# Side chains at the interface between a minibinder and an ester cyclase

The target was an ester cyclase from Actinomycetes. Its binding site spanned helices, strands and loops, and combined acidic and histidine side chains with a stretch of nonpolar surface.

Target sequence: MDTEANKRTVRRVFEEAFTQGDLDVVDACLAPEAVDRHPFADDEPDFRAHLKGNIRMLRAALPDLAASVEDLVAEGDRVAARVHLTGTHTGAPLFGIAPTGSRVAVEQFHIVQCDEGARGVRHWAYVGVDQLAAQVAVTAAI

Starting sequence of the 76-residue helical binder: ESIREKLRRLARKLKGPDYEAIFYFVKRYFPKKDYEELIEYVDRLADDGSLDEEEIMEKVNELVAELLQRRLRRRR

Here is the predicted structure of the unmutated complex.
Amino acid sequence: MDTEANKRTVRRVFEEAFTQGDLDVVDACLAPEAVDRHPFADDEPDFRAHLKGNIRMLRAALPDLAASVEDLVAEGDRVAARVHLTGTHTGAPLFGIAPTGSRVAVEQFHIVQCDEGARGVRHWAYVGVDQLAAQVAVTAAI
Amino acid sequence: ESIREKLRRLARKLKGPDYEAIFYFVKRYFPKKDYEELIEYVDRLADDGSLDEEEIMEKVNELVAELLQRRLRRRR
């Protein structure tokens, strides 16, 4: 296992795909069989397609979207990342909520299992859904 | 027509990344019953026939916003 190559793979997804919008990086960094692991449920297949959709949605809502890798550690075939996802809600509606100029800032934790080619094949995450909901759930009622 | 068939028909009409991402987001991060409620609602919207794509998207997004609010209430 090349732990430095595995770390580079994970960093590229956040810095190039999320932050810069280079969605071809998702296909380069994740295996076609990659799955998203859900706690207490079945794995989600087609992770490359779903991740690209999520990035497109986030970037449409948050034109200044940034995913900053704060910590990155690897052991064996696994990489753990602590990530700060930030942006300003000035673009498209997000979950039906019109842009209000609200700042989005959430801390996320990710684990990626890589294959022998340093491509991600399995992913776990805590993405701060409650923090995200609180930040974007501004009702139209004042 | 099965719920899955109706969702596939609606998804073809609403091929924006927002629709795929919304379904994935709720499926991945919310309780299974919330995802099932979303699917059933989309099924009813598809059967209505009087709504255009933008109207369906607005209603789907309104339900997702409500699901987010329910999640916040559950955490309190």

All structures were computed, and every change in binding reflects a prediction model's assessment of the interface rather than a measurement.

Helix 2 of the binder faced target residues including D36, H38, E44, H50 and M57. Helix 4 ran past the target's loop at F95 and G96 and its helix from V129 to A134. Each trial mutated the parent sequence, meaning the best binder design up to that point.

## The polar contacts

Trial 1 introduced R75K near the end of helix 4, where the arginine lay against target D130 and formed a salt bridge with it. Assessed against the target, the variant showed essentially no change in predicted affinity, and the parent sequence was kept. The lysine still touched D130 but made no salt bridge, suggesting that this charge pair contributed little.

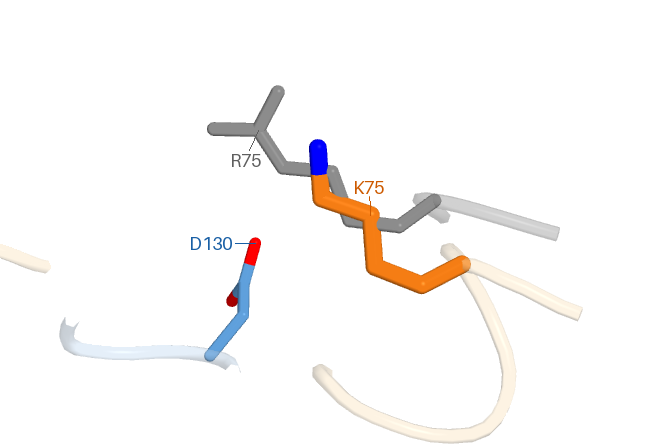
R75K is shown beside target D130, with the old side chain in gray, the new one in orange and the target residue in blue. Each close-up shows one of several predicted models, with close polar atoms joined by dashes; the text follows the consensus of the predictions, so the two can differ.

Trial 2 made K27Q in helix 2, replacing a lysine that rested on target E44 in a salt bridge. In this binder, the mutation impaired predicted binding and was discarded. The variant could not be placed reliably on the target. Glutamine is polar but uncharged, so lost attraction to E44 was the likely cause.

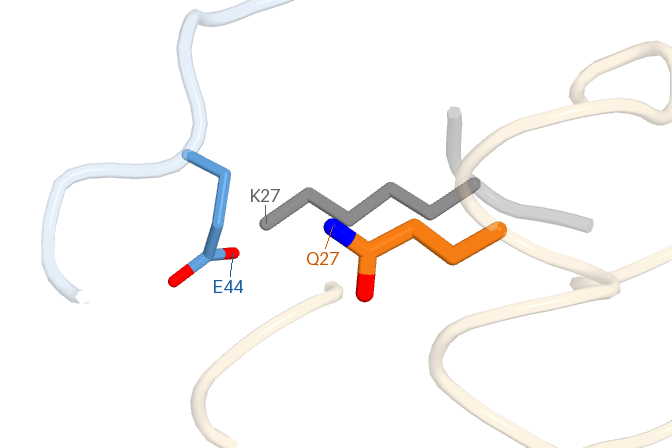
K27Q is shown with target E44.

Trial 3 combined D18N and K27N in helix 2, where D18 grazed target M57 and K27 paired with target E44. The combination was likely a setback and was not retained. Its position on the target was uncertain. D18N was never tested alone, but the result again fitted a need for positive charge at position 27.

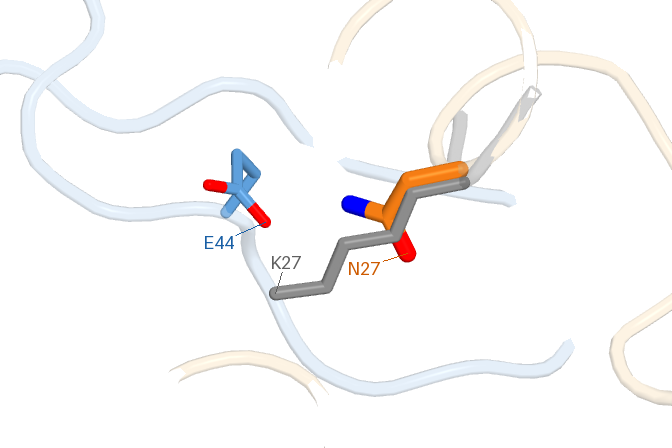
K27N is shown near target E44, with the variant laid onto the parent's pose.

Trial 4 introduced Y24S in helix 2. The tyrosine had hydrogen-bonded to target D36 while lying against target E44 and H50. The mutation was predicted to be strongly unfavorable for binding and was dropped. No dependable complex emerged. Serine keeps a hydroxyl group, but it probably could neither reach D36 nor replace the surface of the ring.

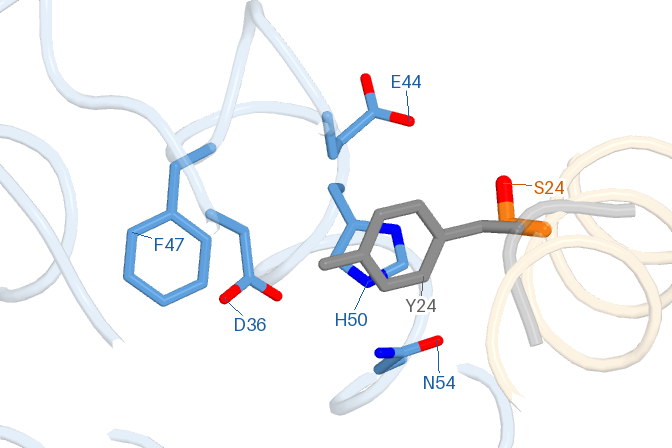
Y24S is shown among target D36, E44, F47, H50 and N54.

Trial 5 made R71L in helix 4, where the arginine touched target V129 and formed a salt bridge with target D130. The variant was likely a poorer binder than the parent sequence, which stayed in place. Its contacts could not be assigned with confidence. Leucine might suit V129 but cannot pair with an aspartate, so the charge appeared to matter more at position 71 than at 75.

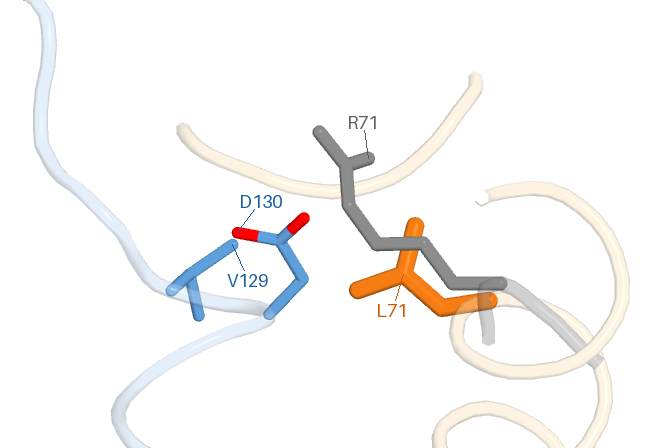
R71L is shown with target V129 and D130.

Trial 6 paired Y24N with A65I. Binder Y24 contacted target D36, E44 and H50, while A65, in helix 4, only brushed target F95 and I97. The variant showed a large loss in computed affinity and was set aside. It had no well-defined placement. Removing the ring could have been enough, as in trial 4, although the bulkier isoleucine may have contributed.

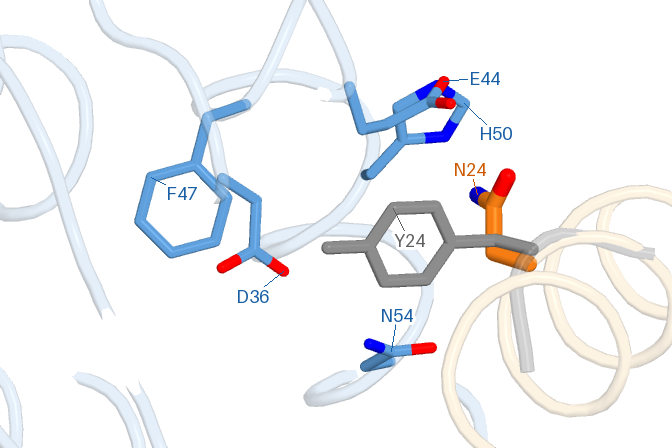
Y24N is overlaid on the parent's pose, with target D36, E44, F47, H50 and N54.

## The nonpolar surface around target M57 and F95

Trial 7 introduced P17K in helix 2, where the proline made only glancing contact with target G53. The mutation had no appreciable effect on predicted binding and was not adopted. The lysine found no lasting partner on the target, as might be expected at the rim of an interface.

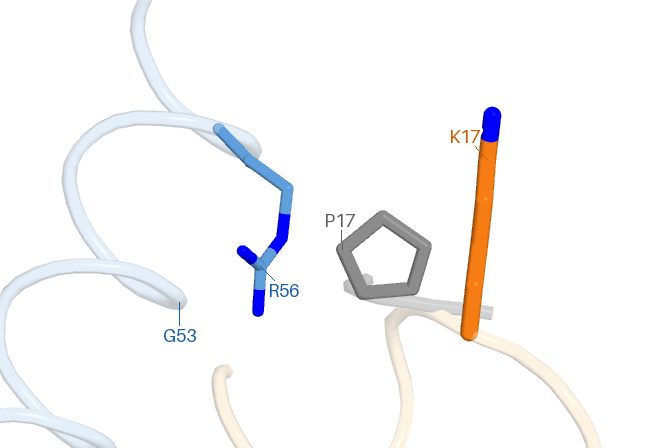
P17K is shown near target G53 and R56.

Trial 8 tested A65V alone, at the alanine that lightly touched target F95 and I97. It was likely a major setback, and alanine was kept. The prediction gave no trustworthy arrangement of the two proteins. Valine's branched side chain may have crowded the target loop, and it also favors a helix less than alanine does. Both explanations would apply to the isoleucine of trial 6.

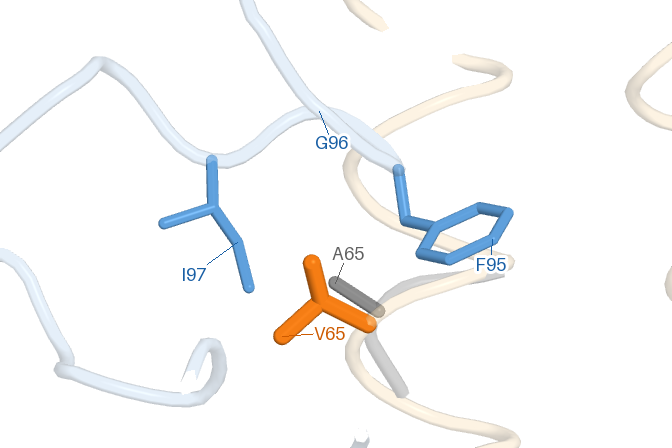
A65V is superimposed on the parent's pose beside target F95, G96 and I97.

Trial 9 combined F25M and Y29F in helix 2. Binder F25 had rested on target F95 and V129, and Y29 on target V127 and V129. The pair was predicted to be favorable for binding, and the variant became the parent sequence.

The new M25 lay between target M57 and F95, while F29 stayed against both valines. Binder V64 and A65 now met target G96, and binder L68 met target I97. In exchange, binder R28 lost backbone-mediated hydrogen bonds with target R37 and H38, and binder R71 left target V129. A flexible methionine and a less polar ring may have fitted this nonpolar surface better, but neither mutation could be credited separately.

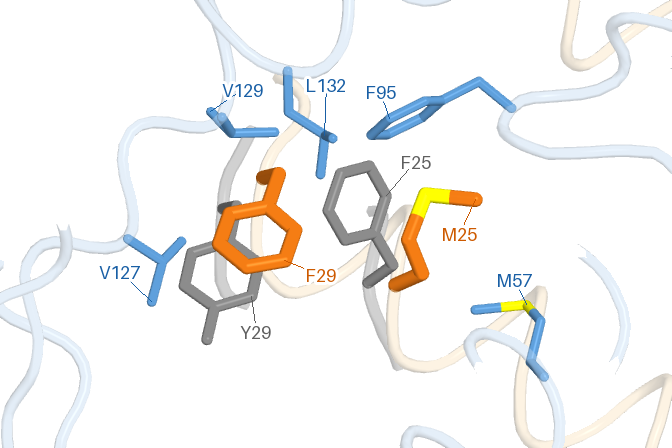
F25M and Y29F are shown with target M57, F95, V127, V129 and L132.

Trial 10 made N61Y and A65V in helix 4. In the new parent, N61 touched target P93 and G96, and A65 also sat against G96. This variant was likely a much poorer binder than the parent sequence and was discarded. Its bound position was unresolved. A65V had been very damaging on the earlier parent and might explain the whole loss, leaving the effect of N61Y unknown.

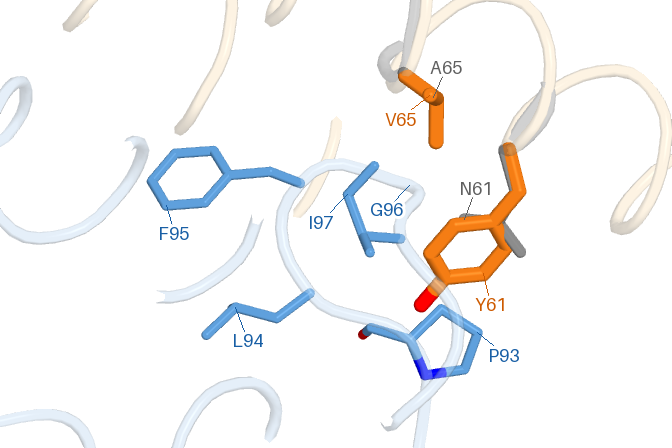
N61Y and A65V are laid onto the parent's pose along target P93, L94, F95, G96 and I97.

Trial 11 introduced A21H and A65E. Binder A21, in helix 2, nestled against target G53 and M57, and A65 against target G96. Modelled affinity fell sharply, and neither mutation was kept. There was no reliable complex to inspect. An alanine facing a glycine lets two backbones approach closely, so either larger residue could have held the proteins apart.

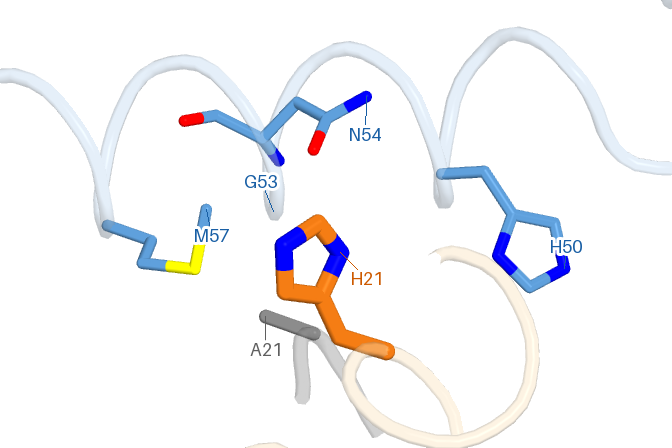
A21H is shown with target H50, G53, N54 and M57.

Trial 12 made L68T in helix 4, where the leucine contacted target F95, I97 and A133. Introduced into this binder, it greatly improved predicted binding and was carried into the parent sequence. The threonine gave up I97 and A133, but remained against F95 and hydrogen-bonded to its backbone. Even a loop of nonpolar residues offers polar backbone groups. Engaging one with a short side chain probably allowed a closer, more specific fit.

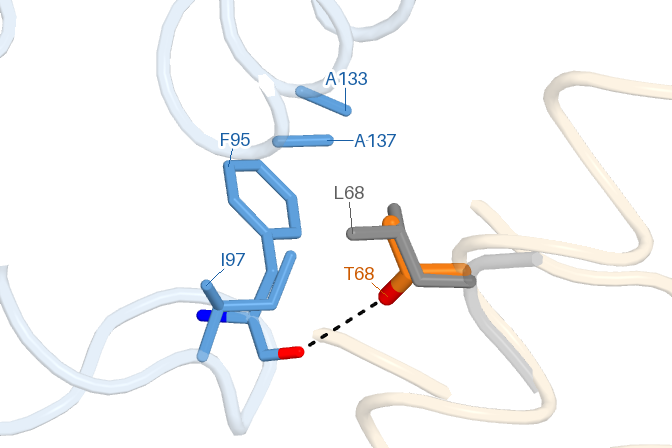
L68T is shown with target F95, I97, A133 and A137.

Trial 13 combined A21G with D48S. Binder A21 lay against target G53 and M57, whereas D48, in helix 3, had no consistent target contact. The pair was likely a setback and was dropped. The glycine only skimmed target G53, N54 and M57, and the serine likewise found no steady partner. Loss of the alanine's methyl group plausibly loosened the packing or the helix, though an indirect effect of D48S could not be excluded.

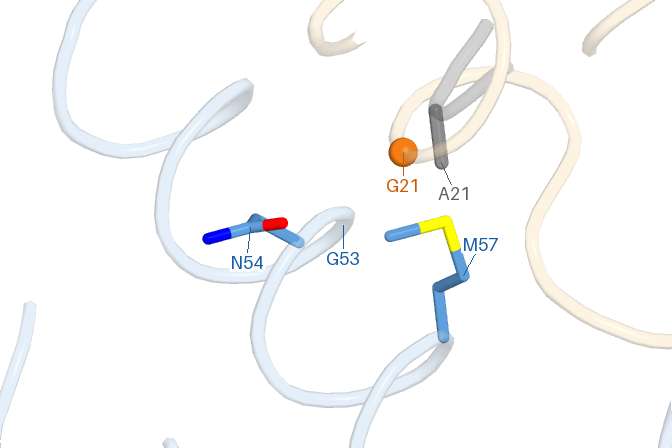
A21G is shown with target G53, N54 and M57.

## The patch from target V127 to D130

Trial 14 introduced E20D and R75L. Binder E20, in helix 2, made no persistent contact with the target, while R75 formed its salt bridge with target D130. Together they were predicted to be neutral for binding, and the parent sequence stood. Binder D20 also lacked a stable partner, and L75 touched D130 without pairing charges. As in trial 1, this salt bridge appeared dispensable.

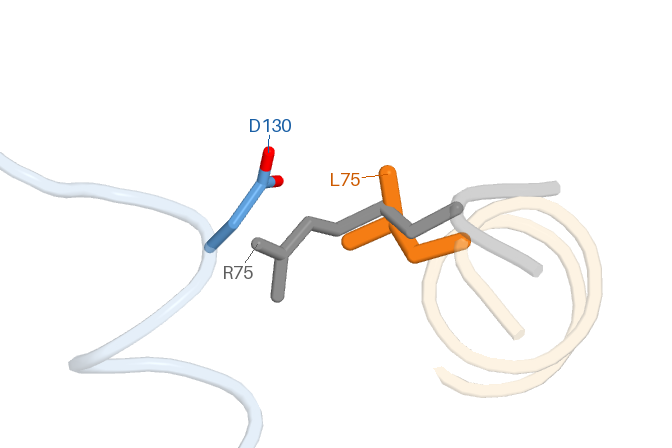
R75L is shown beside target D130.

Trial 15 made F29H, at the ring that covered target V127 and V129. The variant was likely on par with the parent sequence and was not adopted. Histidine kept the contact with V129 but lost V127, suggesting that a smaller, more polar ring supplied enough packing here.

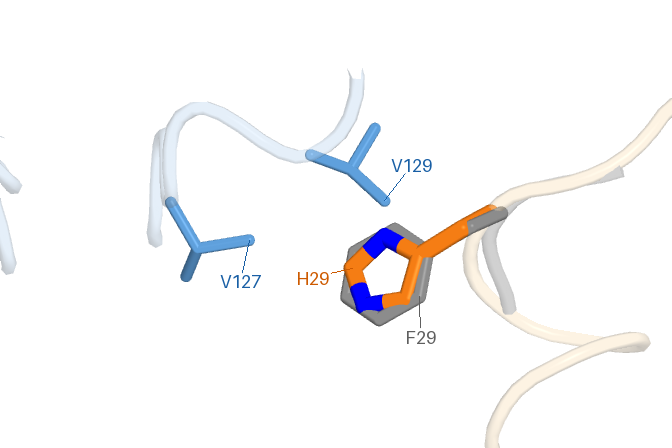
F29H is shown with target V127 and V129.

Trial 16 combined S2T with F29H. Binder S2 lay in a loop with no regular target contact, and F29 rested on the same target valines. Computed affinity was about unchanged, so the parent sequence was again kept. The threonine did not engage the target, and the histidine again touched only V129. Comparison with trial 15 implied that S2T had little effect.

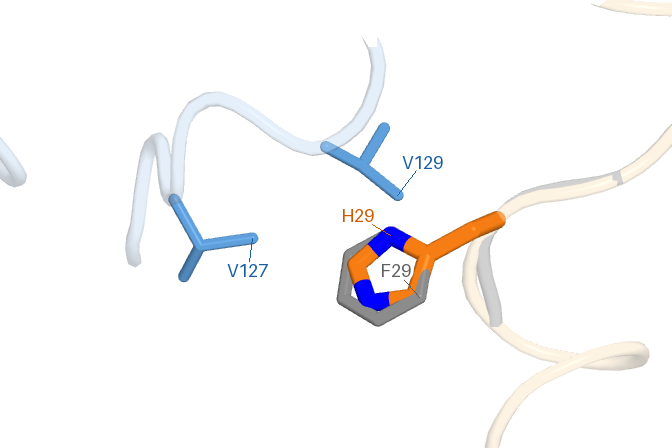
F29H in the double mutant is shown with target V127 and V129.

## The surface from target D36 to M57

Trial 17 paired A21T with Y24D. Binder A21 touched target G53 and M57. In this parent, Y24 hydrogen-bonded to target D36 and H38 and lay against target H38, E44 and H50. The mutations severely impaired predicted binding and were rejected. Threonine preserved the alanine's contacts, but the aspartate put a negative charge near target E44, and binder K27 lost its salt bridge to that residue. Repulsion and loss of the ring were the probable causes, although the share of A21T was not isolated.

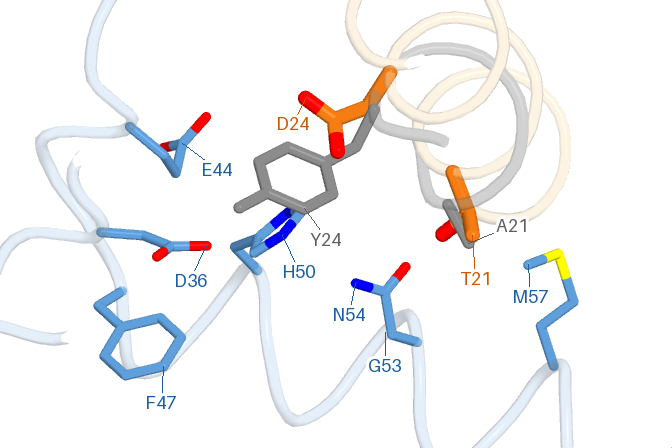
Y24D and A21T are shown with target D36, E44, F47, H50, G53, N54 and M57.

## The interface as a whole

The best design came from trial 12 and carried F25M, Y29F and L68T. It was predicted to bind far better than the starting design, and its interface was modelled with confidence.

Final sequence: ESIREKLRRLARKLKGPDYEAIFYMVKRFFPKKDYEELIEYVDRLADDGSLDEEEIMEKVNELVAELTQRRLRRRR

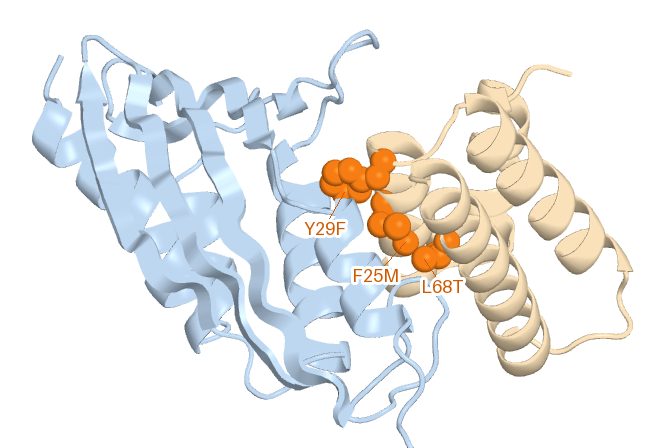
The final complex is shown with the target in pale blue, the binder in pale orange and the side chains that differ from the start as orange spheres.

On binder helix 2, the predictions favored tyrosine at position 24, whose ring and hydroxyl together engaged target D36, H38, E44 and H50. They also favored a positive charge at 27, opposite target E44, and alanine at 21 against target G53 and M57, although 21 was only changed alongside other positions. Methionine at 25 and phenylalanine at 29 jointly suited the nonpolar surface, with histidine tolerated at 29.

On helix 4, the predictions favored alanine at 65 and threonine at 68, where the alanine's backbone and the threonine each hydrogen-bonded to the backbone of target F95. Arginine was preferred at 71, opposite target D130, while position 75 was permissive. Binder R28 paired with target D36, and binder V64 and L72 added nonpolar packing, but none of these was varied. The changes to avoid, by these predictions, were small polar or acidic residues at binder position 24, larger side chains at 65, and removal of the positive charge at 27 or 71.